Edits to a minibinder against the amidase effector Tae4

A loop tyrosine, with a tryptophan as its neighbour, marks the site studied here on Tae4, a type VI secretion system amidase effector from Burkholderiales. The binder is a 76-residue miniprotein with three helices.

Target sequence: MANFQTIWSNHPGVTREKPLLNVATYENQCAVNVAAALMRSGYDLSTFRGTRSWQKDAVKYPLRAEELVSWLDTAASKLPSRAIRFTGKQIADKQTGQDVFKILNGKTGILFFKNYWGPGRQGDHIDLWNGSRMTALSSWVRVQFGISLDGYWSDYLKAEEAMFWNIP

Starting binder: QEFPPGMTDNEQALEIGRRLKKLADRLKALKAAGGEAAAKEIKKVRAQVDKLLARSAEISPNFSDPELTAFMKRQQ

Here is the predicted structure of the unmutated complex.
């Protein structure tokens, strides 16, 4: 299967292309973009049975991060490894200053955060991780400088769970 | 203030990040202080945050940051 650099170079956030889907209809395209990167890199997503996008004459992408994650963590995805899971202090440890981004420094793959919008609100996010950053420049600086802003940007490190698929 | 001419998108993103970090820390301090004066200052700082987030969206419009996408839609 394709190495990480191939998948990274095929991700719409890295190519800087226009959104794959109409933004008015599909506001959250993080799963769409990861799925597109995989498909462009030769991965076969035909066994994915979750919710897919529909636009006339367009590819039908997995829409929901939680559904894509469930498929990624099966043998059908043909990823080179299963997910490593992080919860609680494994995501962020105030006593040591350690966090999942520091643990994943220099590792390449797919990174998922479950329910990071806080109690009573569901907010999942999936992206590629190149060893030091995610694909979006804004996500990169949020991680680089540890930025969260009430009403604007939730804190990834407050996720219920994080999952990482190592792809060399 | 605006960015020096000749900055790459990556350089602009890093500078936006540095400025946003300072504003985020200031908002946290203002929230902790409380009161009418702090509430007035929070409004001014949020206006600065809005400008920087809009600039961030201009340099990275790939929609893999859905919270930024949602912000930009609210501004229209």
């Amino acid at each position: 299967m394709a190495n990480f650099q191939t998948i990274w170079s095929n991700h719409p956030g890295v190519t800087r292309e226009k959104p794959l889907l109409n933004v008015a209809t599909y506001e959250n395209q993080c799963a769409v973009n990861v799925a597109a990167a995989l498909m462009r890199s030769g991965y076969d997503l035909s066994t994915f049975r979750g919710t897919r996008s529909w636009q006339k004459d367009a590819v039908k992408y997995p829409l929901r991060a939680e559904e894509l994650v469930s498929w990624l963590d099966t043998a059908a995805s043909k990823l080179p490894s299963r997910a490593i899971r992080f919860t609680g202090k494994q995501i962020a440890d105030k006593q040591t200053g350690q966090d999942v981004f520091k643990i994943l420094n220099g590792k390449t793959g797919i990174l998922f955060f479950k329910n990071y919008w806080g109690p009573g609100r569901q907010g999942d996010h999936i992206d590629l991780w190149n060893g030091s950053r995610m694909t979006a420049l804004s996500s990169w600086v949020r991680v680089q400088f540890g930025i969260s802003l009430d009403g604007y940007w939730s804190d990834y490190l407050k996720a219920e769970e994080a999952m990482f698929w190592n792809i060399p | 203030q605006e960015f020096p001419p000749g900055m790459t998108d990556n350089e602009q993103a890093l500078e936006i990040g540095r400025r946003l970090k300072k504003l985020a820390d200031r908002l946290k301090a203002l929230k902790a202080a409380g009161g009418e004066a702090a509430a007035k200052e929070i409004k001014k700082v949020r206006a600065q945050v809005d400008k920087l987030l809009a600039r961030s969206a201009e340099i990275s419009p790939n929609f893999s940051d859905p919270e930024l996408t949602a912000f930009m839609k609210r501004q229209q």

In the starting model, binder helix 1 lies along a hydrophobic stretch of the target from Leu137 to Leu149, and helix 2 meets the aromatic pair, Tyr152 and Trp153. The following loop and helix 3 reach target Asn33, Arg142 and Glu27. All structures and outcomes here are computed, and none has been checked by experiment. Each mutant is made from and compared with the baseline, the best design so far. Edits always refer to binder residues.

Mutant 1. Arg18→Lys + Phe63→Ile sends computed binding sharply down. In the baseline, Arg18 of helix 1 lies against target Phe145, and the loop residue Phe63 covers target Pro19 and Val23. The mutant has no reliable pose. Both edits remove a flat group suited to packing, but their effects cannot be separated.

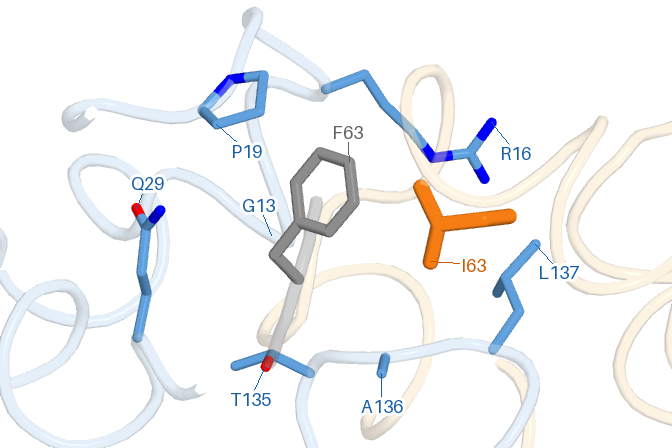
Phe63→Ile, overlaid on the baseline pose near target Pro19, Gln29 and Leu137, with the old side chain gray, the new one orange and target residues blue. Only one of the repeated predictions is pictured each time, with dashes for its possible hydrogen bonds; the discussion ignores those that don't recur across predictions.

Mutant 2. With Leu14→Ile + Ala24→Leu, computed binding falls steeply. Both positions are in helix 1, where Leu14 contacts target Trp140 and Phe145, and Ala24 contacts target Leu149. The complex can no longer be modelled with confidence. The side chains stay hydrophobic, so the earlier branching of isoleucine or the added bulk of leucine may be responsible.

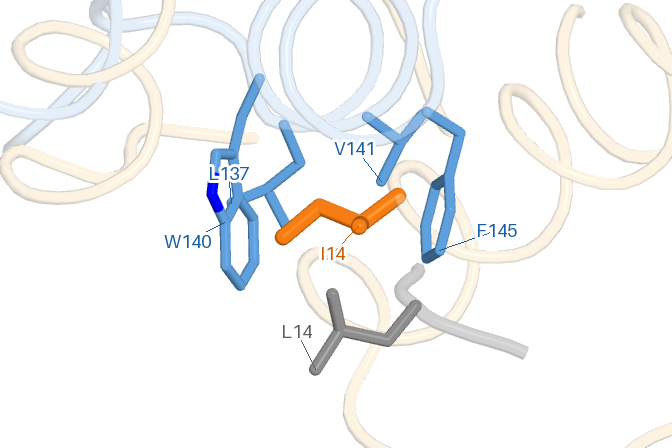
Leu14→Ile, overlaid on the baseline pose beside target Trp140, Val141 and Phe145.

Mutant 3. Lys21→Tyr + Phe63→Leu also brings computed binding far down. Lys21 of helix 1 rests on target Ile147, and no dependable pose shows what a ring would do there. Both aliphatic replacements of Phe63 accompany large losses, which suggests that target Pro19 and Val23 prefer an aromatic partner, although neither replacement comes alone.

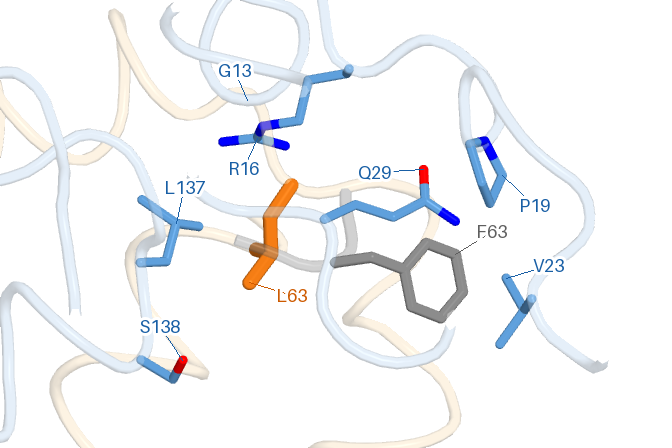
Phe63→Leu, overlaid on the baseline pose near target Pro19, Val23 and Gln29.

Mutant 4. Computed binding drops heavily with Gly17→Ile + Ser60→Ile. Gly17 of helix 1 only grazes target Val141, Phe145 and Ile147, while Ser60 in the loop sits against target Leu137 and hydrogen-bonds to its backbone. The mutant's placement is uncertain. Either isoleucine could crowd a space that fits a small residue.

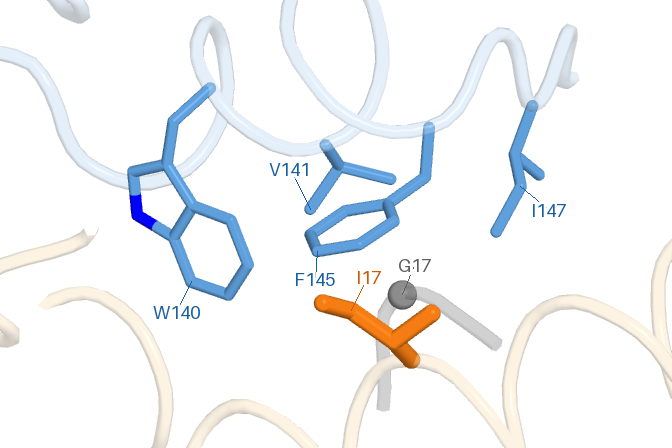
Gly17→Ile beside target Val141, Phe145 and Ile147.

Mutant 5. Ala24→Gly + Pro66→Ser produces a large fall in computed binding. The edits remove the methyl group that meets target Leu149 and, at the start of helix 3, the ring that meets target Asn28. No convincing pose remains. Both also loosen the backbone, so lost rigidity is as plausible a cause as lost packing.

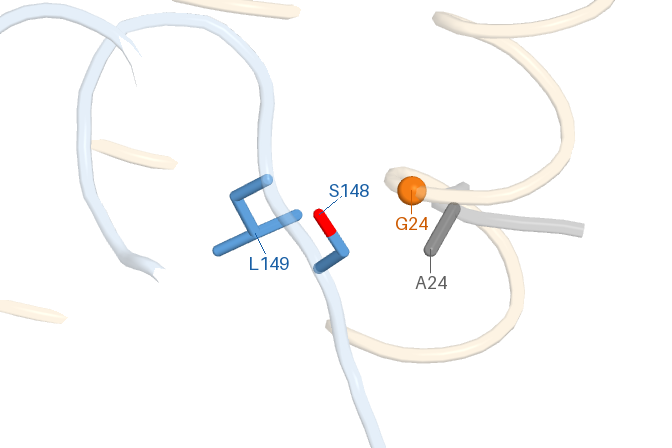
Ala24→Gly near target Ser148 and Leu149.

Mutant 6. For Leu53→Lys + Lys73→Gln, computed binding goes down a long way. Leu53 of helix 2 nestles against target Tyr152 and Trp153, and Lys73 of helix 3 lies along target Glu27. The mutant cannot be placed reliably. A charge against the aromatic pair is probably costly, though removing the positive charge near Glu27 may contribute.

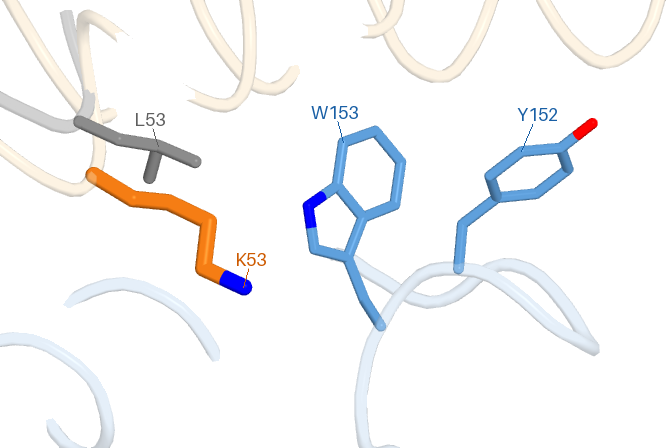
Leu53→Lys beside target Tyr152 and Trp153.

Mutant 7. Lys73→Arg leaves computed binding essentially unchanged. Arginine keeps the contact with target Glu27 and forms a salt bridge to it, and binder Thr69 settles against the same residue. Such a bridge may gain little because water competes for both charges. The starting design remains the baseline.

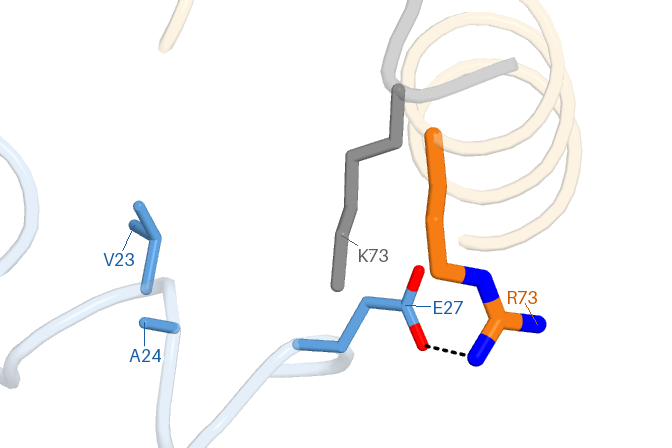
Lys73→Arg near target Val23 and Glu27.

Mutant 8. Pro61→Lys alone takes computed binding sharply down. This loop proline hardly reaches target Pro19, so its contacts do not explain why the pose becomes unreliable. It may instead shape the loop that presents binder Asn62, Phe63 and Ser64 to the target.

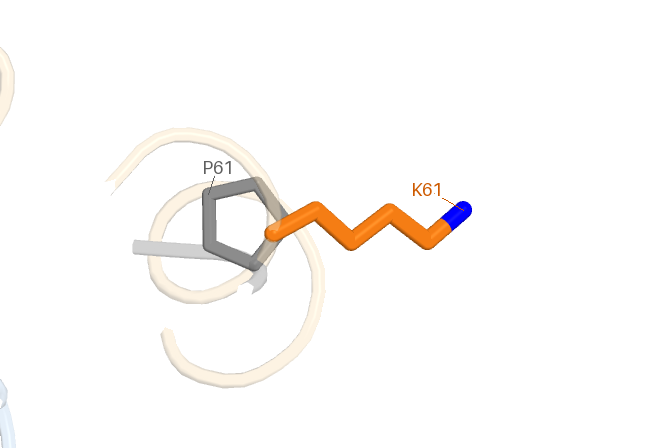
Pro61→Lys, overlaid on the baseline pose, with no target residue close enough to draw.

Mutant 9. Under Ser56→Asp + Ala70→Pro, computed binding declines steeply. Ser56 of helix 2 just brushes target Ser138, as Ala70 of helix 3 does target Glu27, and the mutant gives no trustworthy pose. Proline could disrupt helix 3, or aspartate could be poorly accommodated near the hydrophobic target Leu137.

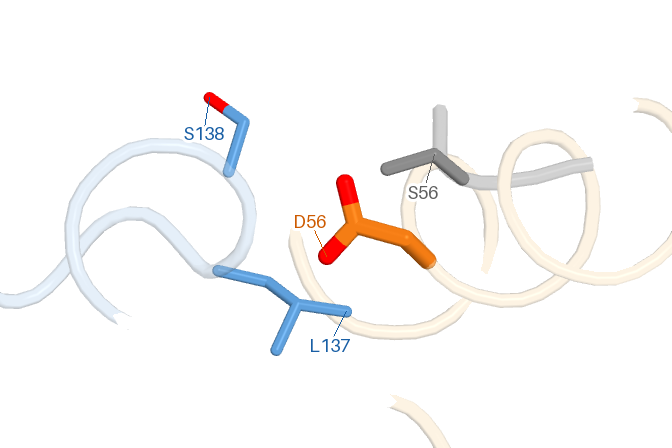
Ser56→Asp near target Leu137 and Ser138.

Mutant 10. Asn10→Asp + Thr69→Ser makes computed binding go up. In helix 1, Asp10 retains the asparagine's contact with target Trp140 and adds salt bridges to target Arg16 and Arg133. In helix 3, Ser69 hydrogen-bonds to the backbone of target Glu27, which threonine only skimmed. Binder Phe63 gains target Gln29 and binder Pro66 gains target Trp117 and His125, while binder Glu67 loses target Tyr116. Charge complementarity and closer seating of helix 3 could each contribute. Both edits enter the baseline.

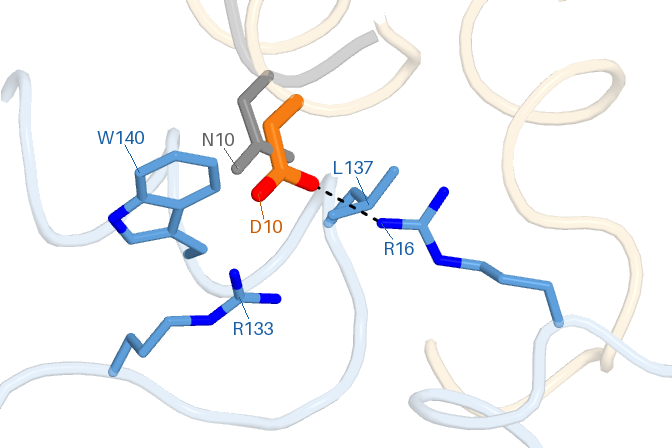
Asn10→Asp with target Arg16, Arg133 and Trp140.

Mutant 11. Pro61→Trp lowers computed binding greatly. The proline makes only marginal contact with target Glu17 and Pro19, yet the pose again becomes uncertain. Since lysine and tryptophan differ so much and fare alike, the likely common cause is loss of proline's backbone constraint.

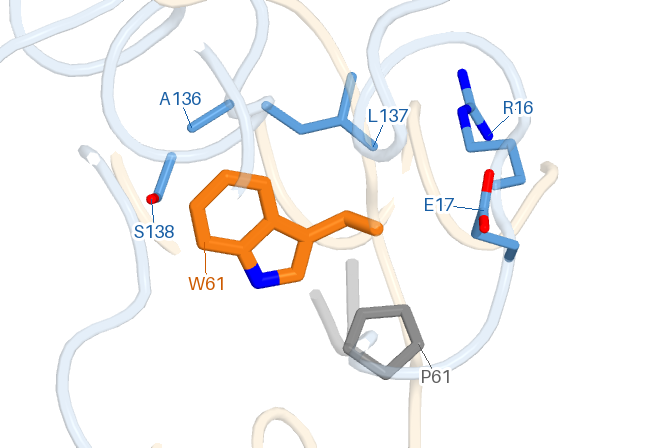
Pro61→Trp, overlaid on the baseline pose near target Arg16, Glu17 and Leu137.

Mutant 12. Computed binding is far lower with Ala13→Val + Glu67→Asp. Val13 in helix 1 keeps target Leu137 and adds Trp140. Asp67 in helix 3 keeps the salt bridge to target Arg142 and the hydrogen bonds to Ser154, but no longer packs against Trp117 or Ser154. Binder Arg74 also loses its hydrogen bond to the backbone of target Gly151, and new contacts at binder Asp50, Asn62 and Asp65 do not compensate. The shorter acid may shift helix 3, or valine may crowd helix 1.

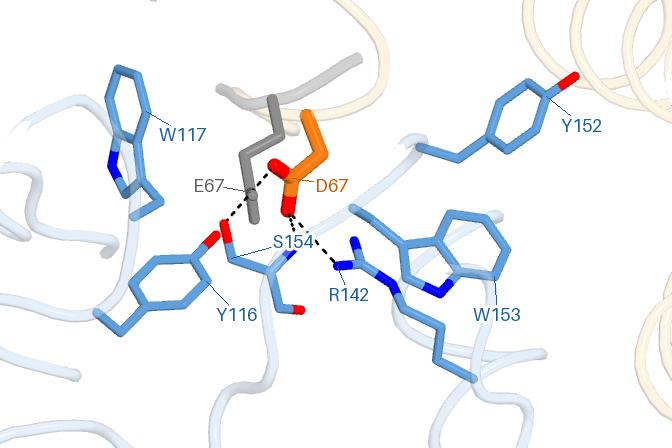
Glu67→Asp among target Trp117, Arg142, Trp153 and Ser154.

Mutant 13. Asp50→Glu raises computed binding. Aspartate at this helix 2 position hydrogen-bonds to target Tyr152, and glutamate keeps that bond while also lying against the tyrosine. Binder Val49 gains contact with target Leu149. The extra methylene appears to add packing without sacrificing the polar interaction, and Glu50 joins the baseline.

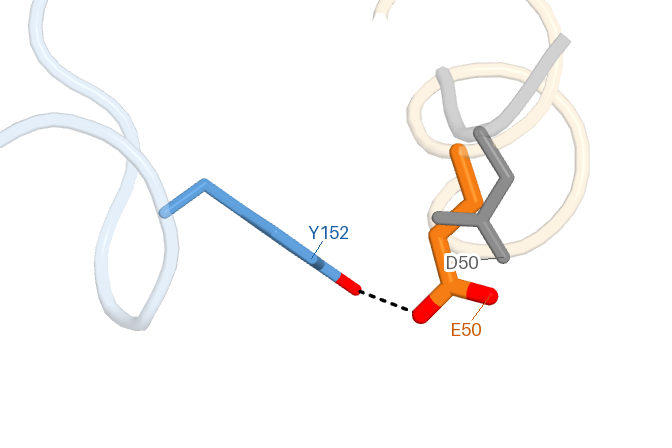
Asp50→Glu beside target Tyr152.

Mutant 14. Asp9→Glu + Leu14→Tyr holds computed binding about level. Glu9 in helix 1 preserves the salt bridge to target Arg16 but not the packing against it. Tyr14 keeps target Trp140 and Phe145 and extends to Gln144, while binder Asp10 loses Trp140. Position 14 apparently has room for a ring, and the gains and losses may cancel. Neither edit is kept.

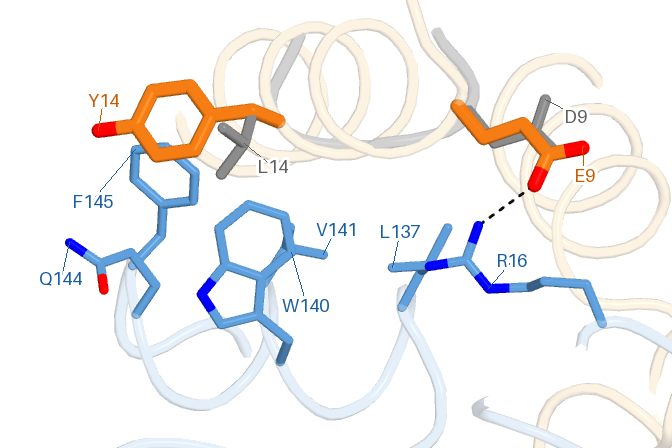
Leu14→Tyr and Asp9→Glu with target Arg16, Trp140, Gln144 and Phe145.

Mutant 15. With Ser56→Met + Lys73→Arg, computed binding goes up. Where serine scarcely reached target Ser138, Met56 contacts Leu137, Ser138 and Val141. Arg73 reproduces the packing and salt bridge that Lys73 makes with target Glu27 in this baseline. Arginine alone was neutral in mutant 7, so methionine filling a largely hydrophobic gap is the likelier cause, although it is not tested alone. Both edits are carried forward.

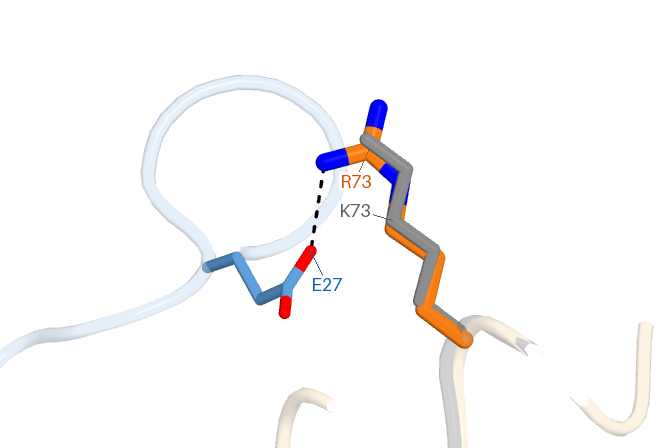
Lys73→Arg beside target Glu27.

Mutant 16. Leu20→Arg + Glu67→Gln drives computed binding far down. Leu20 of helix 1 leans on target Trp153, and Glu67 pairs with target Arg142 beside the same ring. No credible pose results. One edit puts a charge into hydrophobic packing and the other removes the charge from a salt bridge, so either could account for the loss.

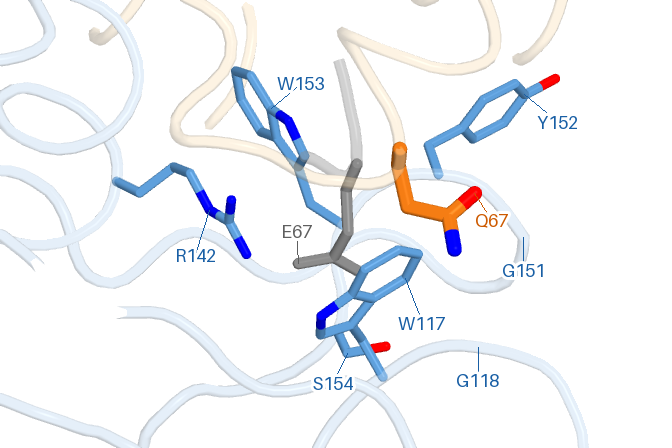
Glu67→Gln, overlaid on the baseline pose among target Trp117, Arg142, Trp153 and Ser154.

Mutant 17. Asp9→Gln + Arg46→Val has no appreciable effect on computed binding. Gln9 replaces the salt bridge to target Arg16 with a hydrogen bond. In helix 2, Val46 gives up arginine's hydrogen bond to the backbone of target Asp150 and most of its contact with target Tyr152, which binder Val49 also loses. These interactions appear dispensable, and the baseline stands.

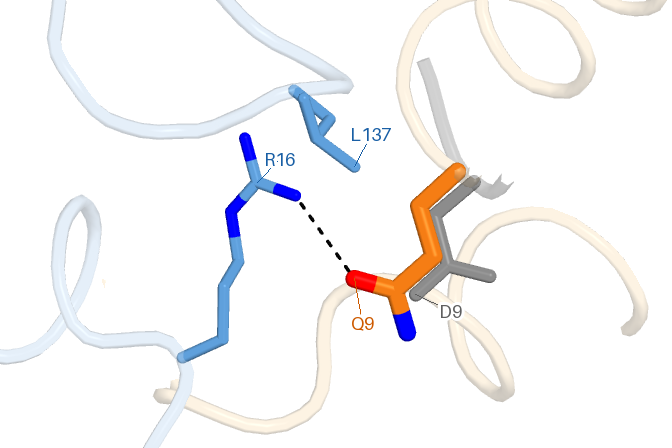
Asp9→Gln near target Arg16 and Leu137.

The best design overall is mutant 15, which carries Asn10→Asp + Asp50→Glu + Ser56→Met + Thr69→Ser + Lys73→Arg. Its computed binding is far above that of the starting design, and its interface is predicted with confidence.

Final binder: QEFPPGMTDDEQALEIGRRLKKLADRLKALKAAGGEAAAKEIKKVRAQVEKLLARMAEISPNFSDPELSAFMRRQQ

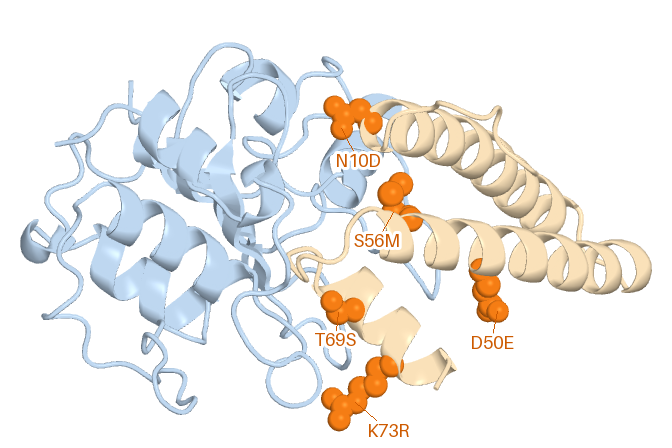
The final complex, with the target pale blue, the binder pale orange and side chains that differ from the start as orange spheres.

On this target, the predictions favor close hydrophobic packing bordered by matched charges. Binder Leu20 and Leu53 cover target Trp153, and glutamate at binder position 50 both hydrogen-bonds to and packs against target Tyr152, the one gain traced to a single edit. Methionine at binder position 56 suits target Leu137 and Val141, and leucine or tyrosine at position 14 suits target Trp140 and Phe145.

Among polar positions, the predictions favor binder Asp10 near target Arg16, and binder Glu67, with its full length and charge, at target Arg142. Serine at binder position 69 and a basic residue at 73 complement target Glu27. Binder positions 9 and 46 appear more permissive.

The clearest change to avoid is replacing binder Pro61. The predictions also disfavor charges at binder positions 20 and 53, bulk at 13, 17, 24 and 60, loss of the rings of Phe63 and Pro66, and proline at 70. These latter cautions rest on paired edits and are correspondingly less certain.